# Mutating an antibody Fv against a Pseudomonas YebG family protein

Target, a YebG family protein from Pseudomonas: MAVEVLYRSSRDPECLMTNKADAEAHDRMLEVGENLATVFRHVLPSMSEENAETLGIFLSKRRSELVAAIKKDPSAILDLIKSDEAPGGSVVHLASAS

Starting Fv, with heavy (HC) and light (LC) chains each numbered sequentially: VH: EVKLLESGPGLVQPSQTLSLTCTVSGFPVNFYPISWVRQPPGKGLEWIAAINPYGMPYYNSALKSRLSINRDTSKSQVFLKMNSLQTEDTAIYFCTRGSLFPNRSYWGPGTMVTVSS VL: DIQMTQSPPSLSASLGDKVTITCQASQDISNYLAWYQQKPGKAPRQLIRYASSLGLGTPSRFSGSGSGRDFSFSISNVASEDIASYYCLQYYLLRTFGAGTKLEIK

All structures and binding effects here were predicted by a model, so experiments might tell a different story.

## HC Phe27 to Thr

HC Phe27, in CDR-H1, only grazed target Thr54. Replacing it with Thr was expected to leave affinity about the same, so the starting Fv remained the working design. Thr brushed target Glu50 and Thr54, while HC Tyr32 lost its hydrogen bond to the latter. The ring had probably contributed little to the interface.

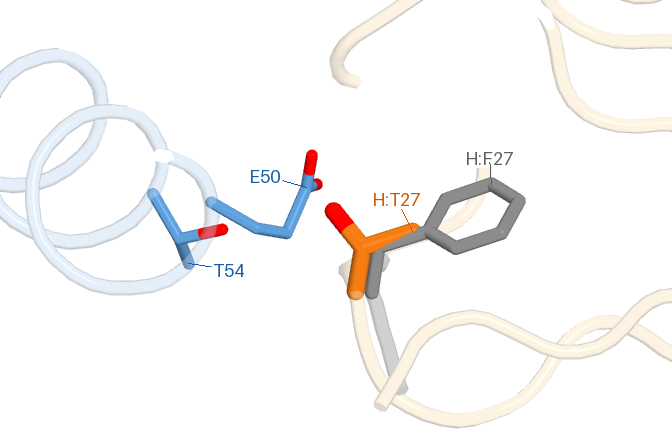
HC Phe27 to Thr, with the old side chain in gray, the new one in orange, and target Glu50 and Thr54 in blue. Dashes in these pictures mark polar contacts in a single prediction; some don't hold up in repeat predictions, and the text doesn't count them.

## LC Arg95 to Lys

In CDR-L3, LC Arg95 lay against target Glu14 and formed a salt bridge with it. The Lys mutant was expected to enhance affinity and became the working design. Lys kept both the packing and the bridge, so the contacts alone did not explain the gain.

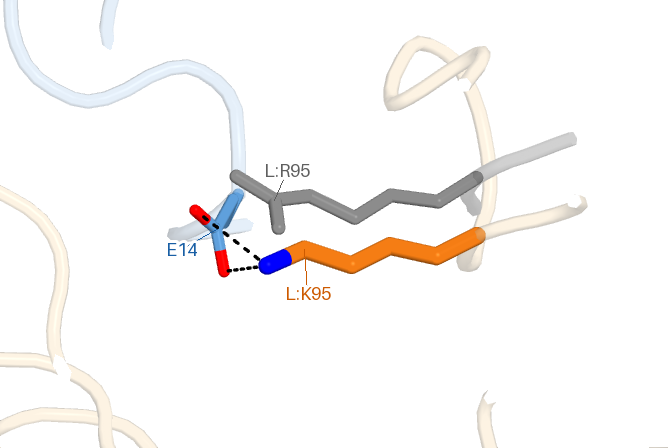
LC Arg95 to Lys, beside target Glu14.

## HC Arg104 to Tyr

HC Arg104, in CDR-H3, made a salt bridge with target Glu50. Tyr here was expected to reduce affinity, and Arg stayed. The ring rested against the same glutamate but could not pair with its charge, which likely accounted for the loss.

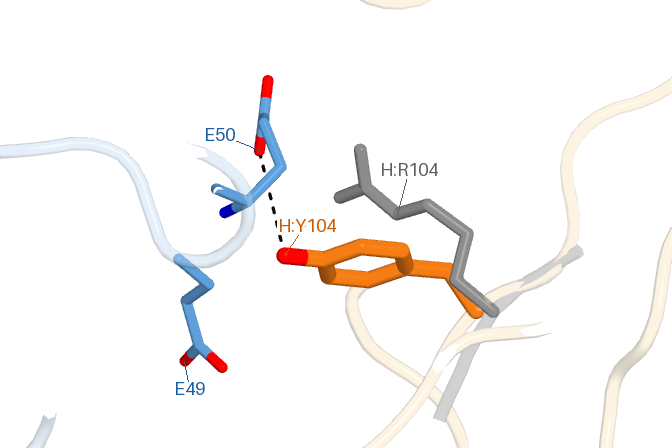
HC Arg104 to Tyr, with target Glu49 and Glu50.

## HC Phe31 to Trp, HC Tyr32 to Phe and LC Lys95 to Tyr

In CDR-H1, HC Phe31 touched target Thr54, Ile57, Phe58 and Lys61, while HC Tyr32 hydrogen-bonded to target Glu53 and Thr54 and leaned on Glu53 and Ile57. LC Lys95 paired with target Glu14. Changing them to Trp, Phe and Tyr, respectively, was expected to reduce affinity sharply, and none was kept.

The mutant could not be placed reliably on the target. Added bulk, a missing hydroxyl and a lost charge were all plausible causes, but their effects could not be separated.

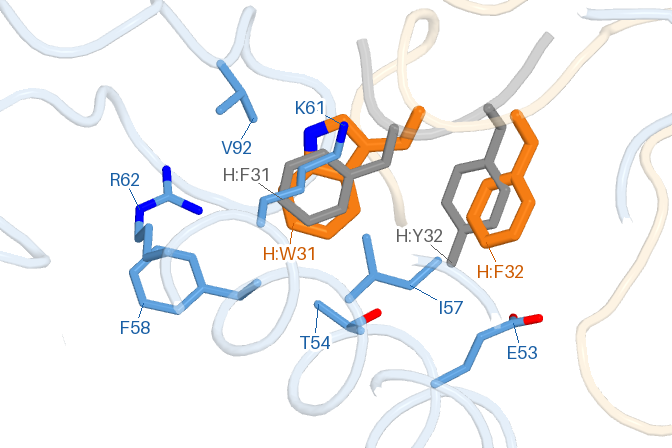
HC Phe31 to Trp and HC Tyr32 to Phe, with target residues including Glu53, Thr54, Ile57, Phe58 and Lys61.

## LC Tyr91 to Glu

LC Tyr91, in CDR-L3, sat against target Pro13. Mutation to Glu was expected to reduce affinity and was dropped. The new carboxylate lay near target Glu14, where like charges probably repelled. The Fv also shifted, separating HC Phe101 from target Leu30 and HC Pro102 from target Glu53.

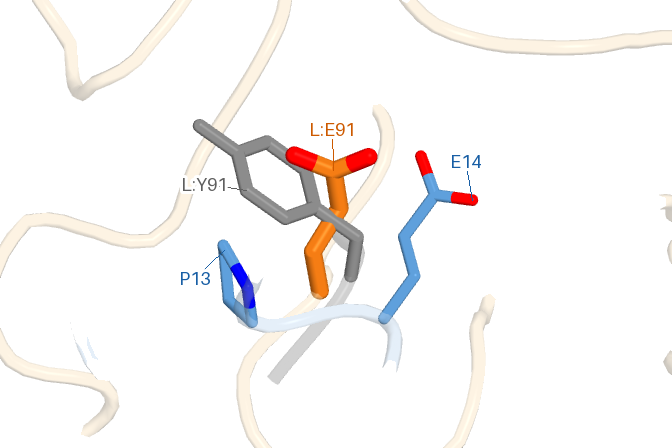
LC Tyr91 to Glu, near target Pro13 and Glu14.

## LC Tyr91 to Lys

The same tyrosine on target Pro13 was next changed to Lys. This was expected to reduce affinity, so Tyr remained. Lys did reach target Glu14 and form a salt bridge, but it gave up the proline contact. Since both charges fared poorly, aromatic packing on proline seemed to matter more here than charge pairing.

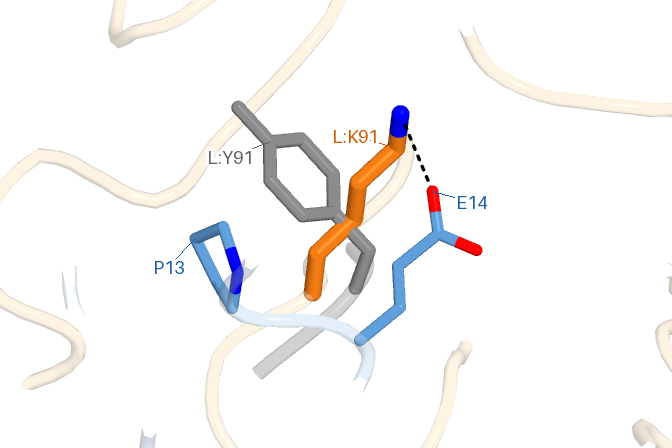
LC Tyr91 to Lys, near target Pro13 and Glu14.

## HC Pro33 to Arg

HC Pro33, in CDR-H1, rested against target Glu14. Arg in its place was expected to enhance affinity and was carried forward. It kept that contact and formed salt bridges with target Asp12 and Glu14. The Fv shifted, bringing LC Tyr91 onto target Glu14 and taking HC Tyr54 off target Cys15. A long, positive side chain likely suited this acidic loop.

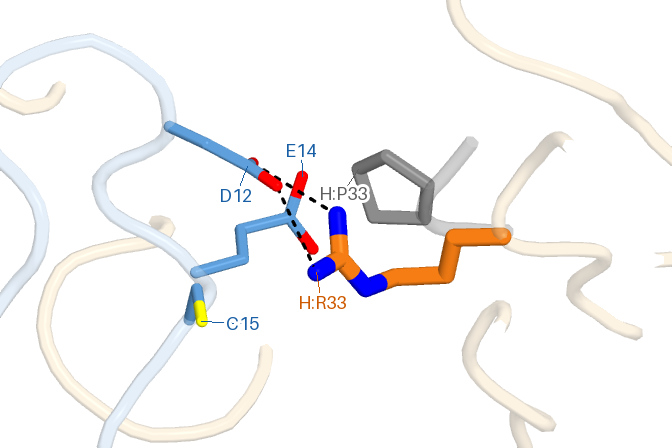
HC Pro33 to Arg, with target Asp12, Glu14 and Cys15.

## HC Pro102 to Ile

In CDR-H3, HC Pro102 contacted target Glu49 and Glu53. The Ile mutation, expected to enhance affinity, joined the working design.

Ile held both contacts, reached target Glu50 and made a backbone hydrogen bond to target Glu53. Meanwhile HC Leu100 lost its own backbone bond to that residue, and HC Phe101 left target Ala37. The gain may have come from broader packing or from the backbone NH that proline lacks.

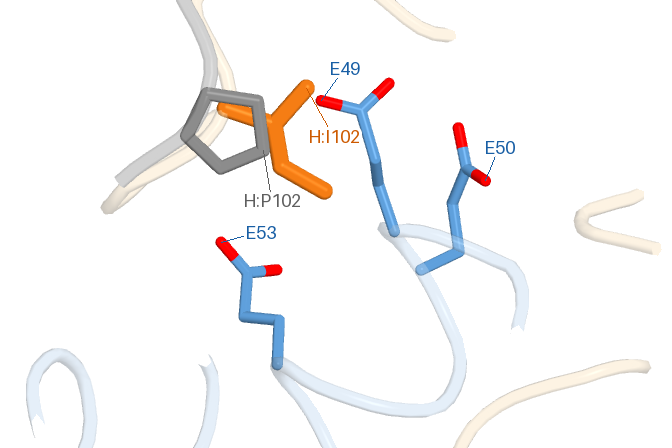
HC Pro102 to Ile, with target Glu49, Glu50 and Glu53.

## HC Ile102 to Phe

HC Ile102, spanning target Glu49, Glu50 and Glu53, was then changed to Phe. No clear change in affinity was expected, and Ile was retained. Phe lost the target Glu50 contact and the backbone bond, but HC Ser99 gained a hydrogen bond to target Glu53, and HC Tyr54 and HC Tyr58 reached target Leu94 and Ala97, respectively. These changes may have offset each other.

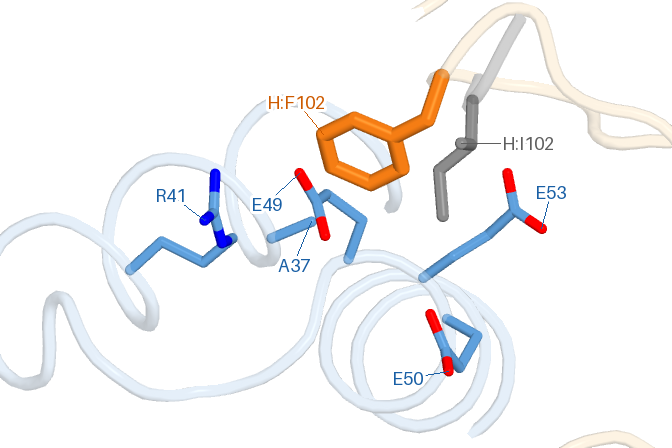
HC Ile102 to Phe, with target Ala37, Arg41, Glu49, Glu50 and Glu53.

## HC Phe31 to Asp

HC Phe31 now lay across target Thr54, Ile57 and Phe58. With Asp there, affinity was expected to hold about level, so Phe stayed.

Asp still touched target Ile57 and formed salt bridges with target Lys61 and Arg62, while the backbones of HC Asn30 and HC Pro53 bonded to that lysine. However, HC Tyr32 lost its bond to target Thr54, and HC Arg104 its bridge to target Glu49. The new polar contacts apparently just balanced the losses.

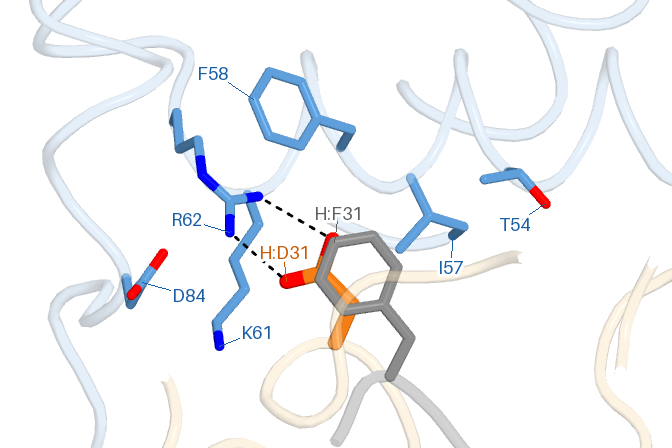
HC Phe31 to Asp, with target residues including Thr54, Ile57, Phe58, Lys61 and Arg62.

## HC Tyr58 to Thr, HC Phe101 to Tyr and LC Leu56 to Ile

HC Tyr58, in CDR-H2, touched target Leu94. HC Phe101, in CDR-H3, nestled among target Leu30, Gly33, Glu34, Glu53 and Ile57, with a backbone bond to Glu53. LC Leu56, in CDR-L2, skimmed target Glu49. Together, the changes to Thr, Tyr and Ile were expected to enhance affinity, and all three were kept.

HC Thr58 met target Ala97, HC Tyr101 packed only against target Glu34 and Glu53, and LC Ile56 stayed peripheral. HC Tyr54 picked up target Leu94, and HC Leu100 gained target Asp12 and Glu53, although HC Arg33 lost its bridge to target Glu14 and HC Ile102 its backbone bond. Repacking of neighbors may have helped, but no single mutation could be credited.

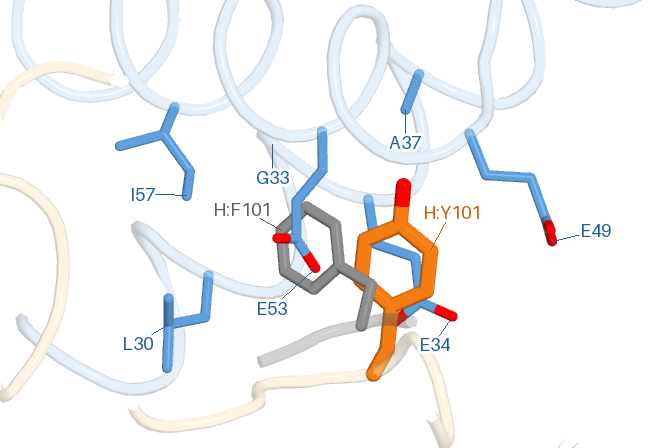
HC Phe101 to Tyr, with target residues including Leu30, Gly33, Glu34, Glu53 and Ile57.

## LC Ile56 to Leu

LC Ile56 scarcely reached target Glu49. Restoring Leu was expected to make little difference to affinity, and the working design kept Ile. Leu made the same glancing contact, suggesting that the preceding gain came from one or both HC mutations.

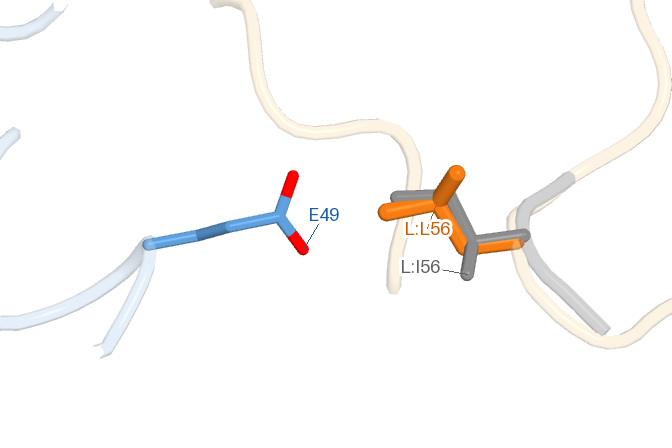
LC Ile56 to Leu, near target Glu49.

## HC Tyr54 to Asn

HC Tyr54, in CDR-H2, packed against target Met17, His26, Val92 and Leu94 and hydrogen-bonded to the histidine. Shortening it to Asn was expected to reduce affinity, so Tyr was retained. Asn found no lasting contact, and the Fv shifted. New polar contacts elsewhere, including a bridge from HC Arg97 to target Glu50, apparently could not replace a ring covering this largely hydrophobic patch.

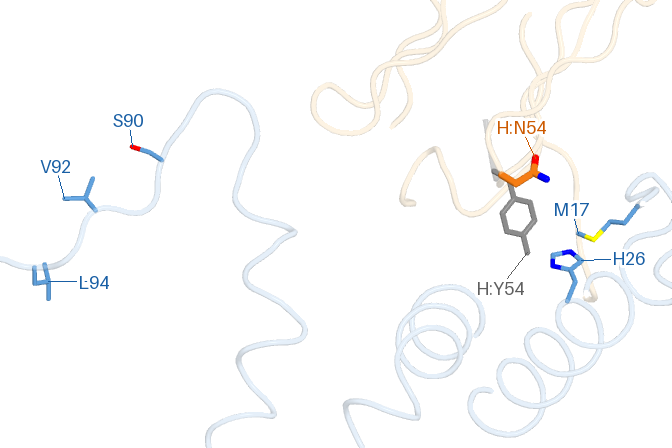
HC Tyr54 to Asn, with target Met17, His26, Ser90, Val92 and Leu94.

## HC Asn52 to Leu

HC Asn52, also in CDR-H2, lightly brushed target Leu94. The Leu mutant was expected to reduce affinity and was set aside. Leu made no consistent target contact, and LC Leu94 lost its packing on target Ala97, though other contacts formed. This did not clearly explain the result; Asn may have helped shape its own loop.

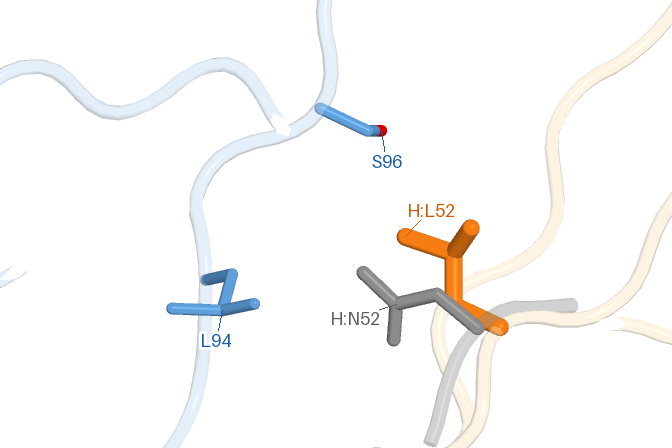
HC Asn52 to Leu, near target Leu94 and Ser96.

## HC Pro57 to Tyr

HC Pro57, in CDR-H2, had no stable contact with the target. Tyr was expected to leave affinity essentially unchanged and was not adopted. Its backbone bonded to target His93 and HC Met56 moved from target Leu94 to Val91, but HC Tyr54 lost target Val92 and Leu94, possibly canceling any benefit.

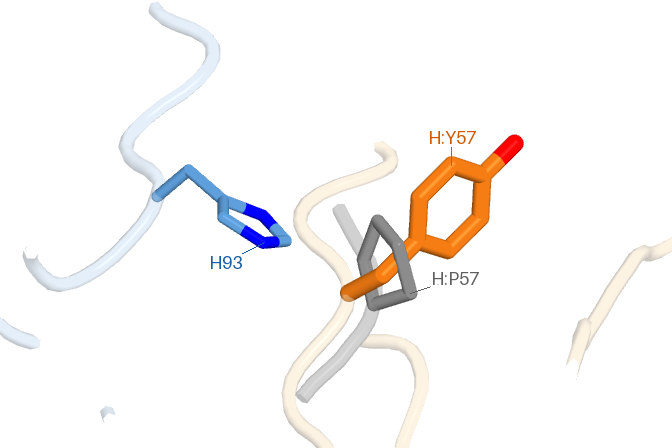
HC Pro57 to Tyr, beside target His93.

## The final design and what the predictions favored

The best design combined HC Pro33 to Arg, HC Tyr58 to Thr, HC Phe101 to Tyr, HC Pro102 to Ile, LC Leu56 to Ile and LC Arg95 to Lys. Together these were expected to enhance affinity greatly over the start, and the interface was modeled with confidence.

Final sequence: VH: EVKLLESGPGLVQPSQTLSLTCTVSGFPVNFYRISWVRQPPGKGLEWIAAINPYGMPTYNSALKSRLSINRDTSKSQVFLKMNSLQTEDTAIYFCTRGSLYINRSYWGPGTMVTVSS VL: DIQMTQSPPSLSASLGDKVTITCQASQDISNYLAWYQQKPGKAPRQLIRYASSLGIGTPSRFSGSGSGRDFSFSISNVASEDIASYYCLQYYLLKTFGAGTKLEIK

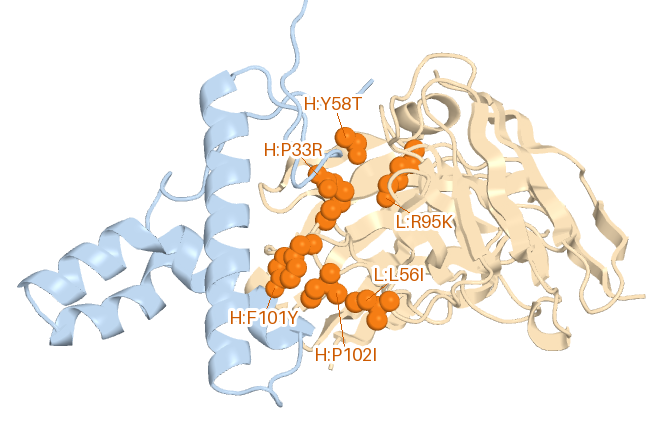
The final complex, with the target in pale blue, the Fv in pale orange and side chains that differ from the start as orange spheres.

The predictions favored positive side chains facing the target's two acidic regions. HC Arg33 and LC Lys95 paired with target loop residues Asp12 and Glu14, while HC Arg97 and HC Arg104 engaged the target helix bearing Glu49, Glu50 and Glu53. Along that helix, HC Tyr32 supplied hydrogen bonds, and HC position 102 favored Ile over Pro, with Phe about as good as Ile.

They also favored aromatic rings at HC Tyr54, on the patch around target Met17 and His26, and at LC Tyr91, on target Pro13. HC Thr58 and HC Tyr101 were supported only in combination, while HC positions 27, 31 and 57 and LC position 56 tolerated the single mutations tried.

The changes to avoid, by these predictions, were a charge at LC position 91, Tyr in place of HC Arg104, a short polar residue at HC position 54, Leu at HC position 52, and the combination of HC Trp31, HC Phe32 and LC Tyr95. A new salt bridge brought no predicted gain where it cost an aromatic contact.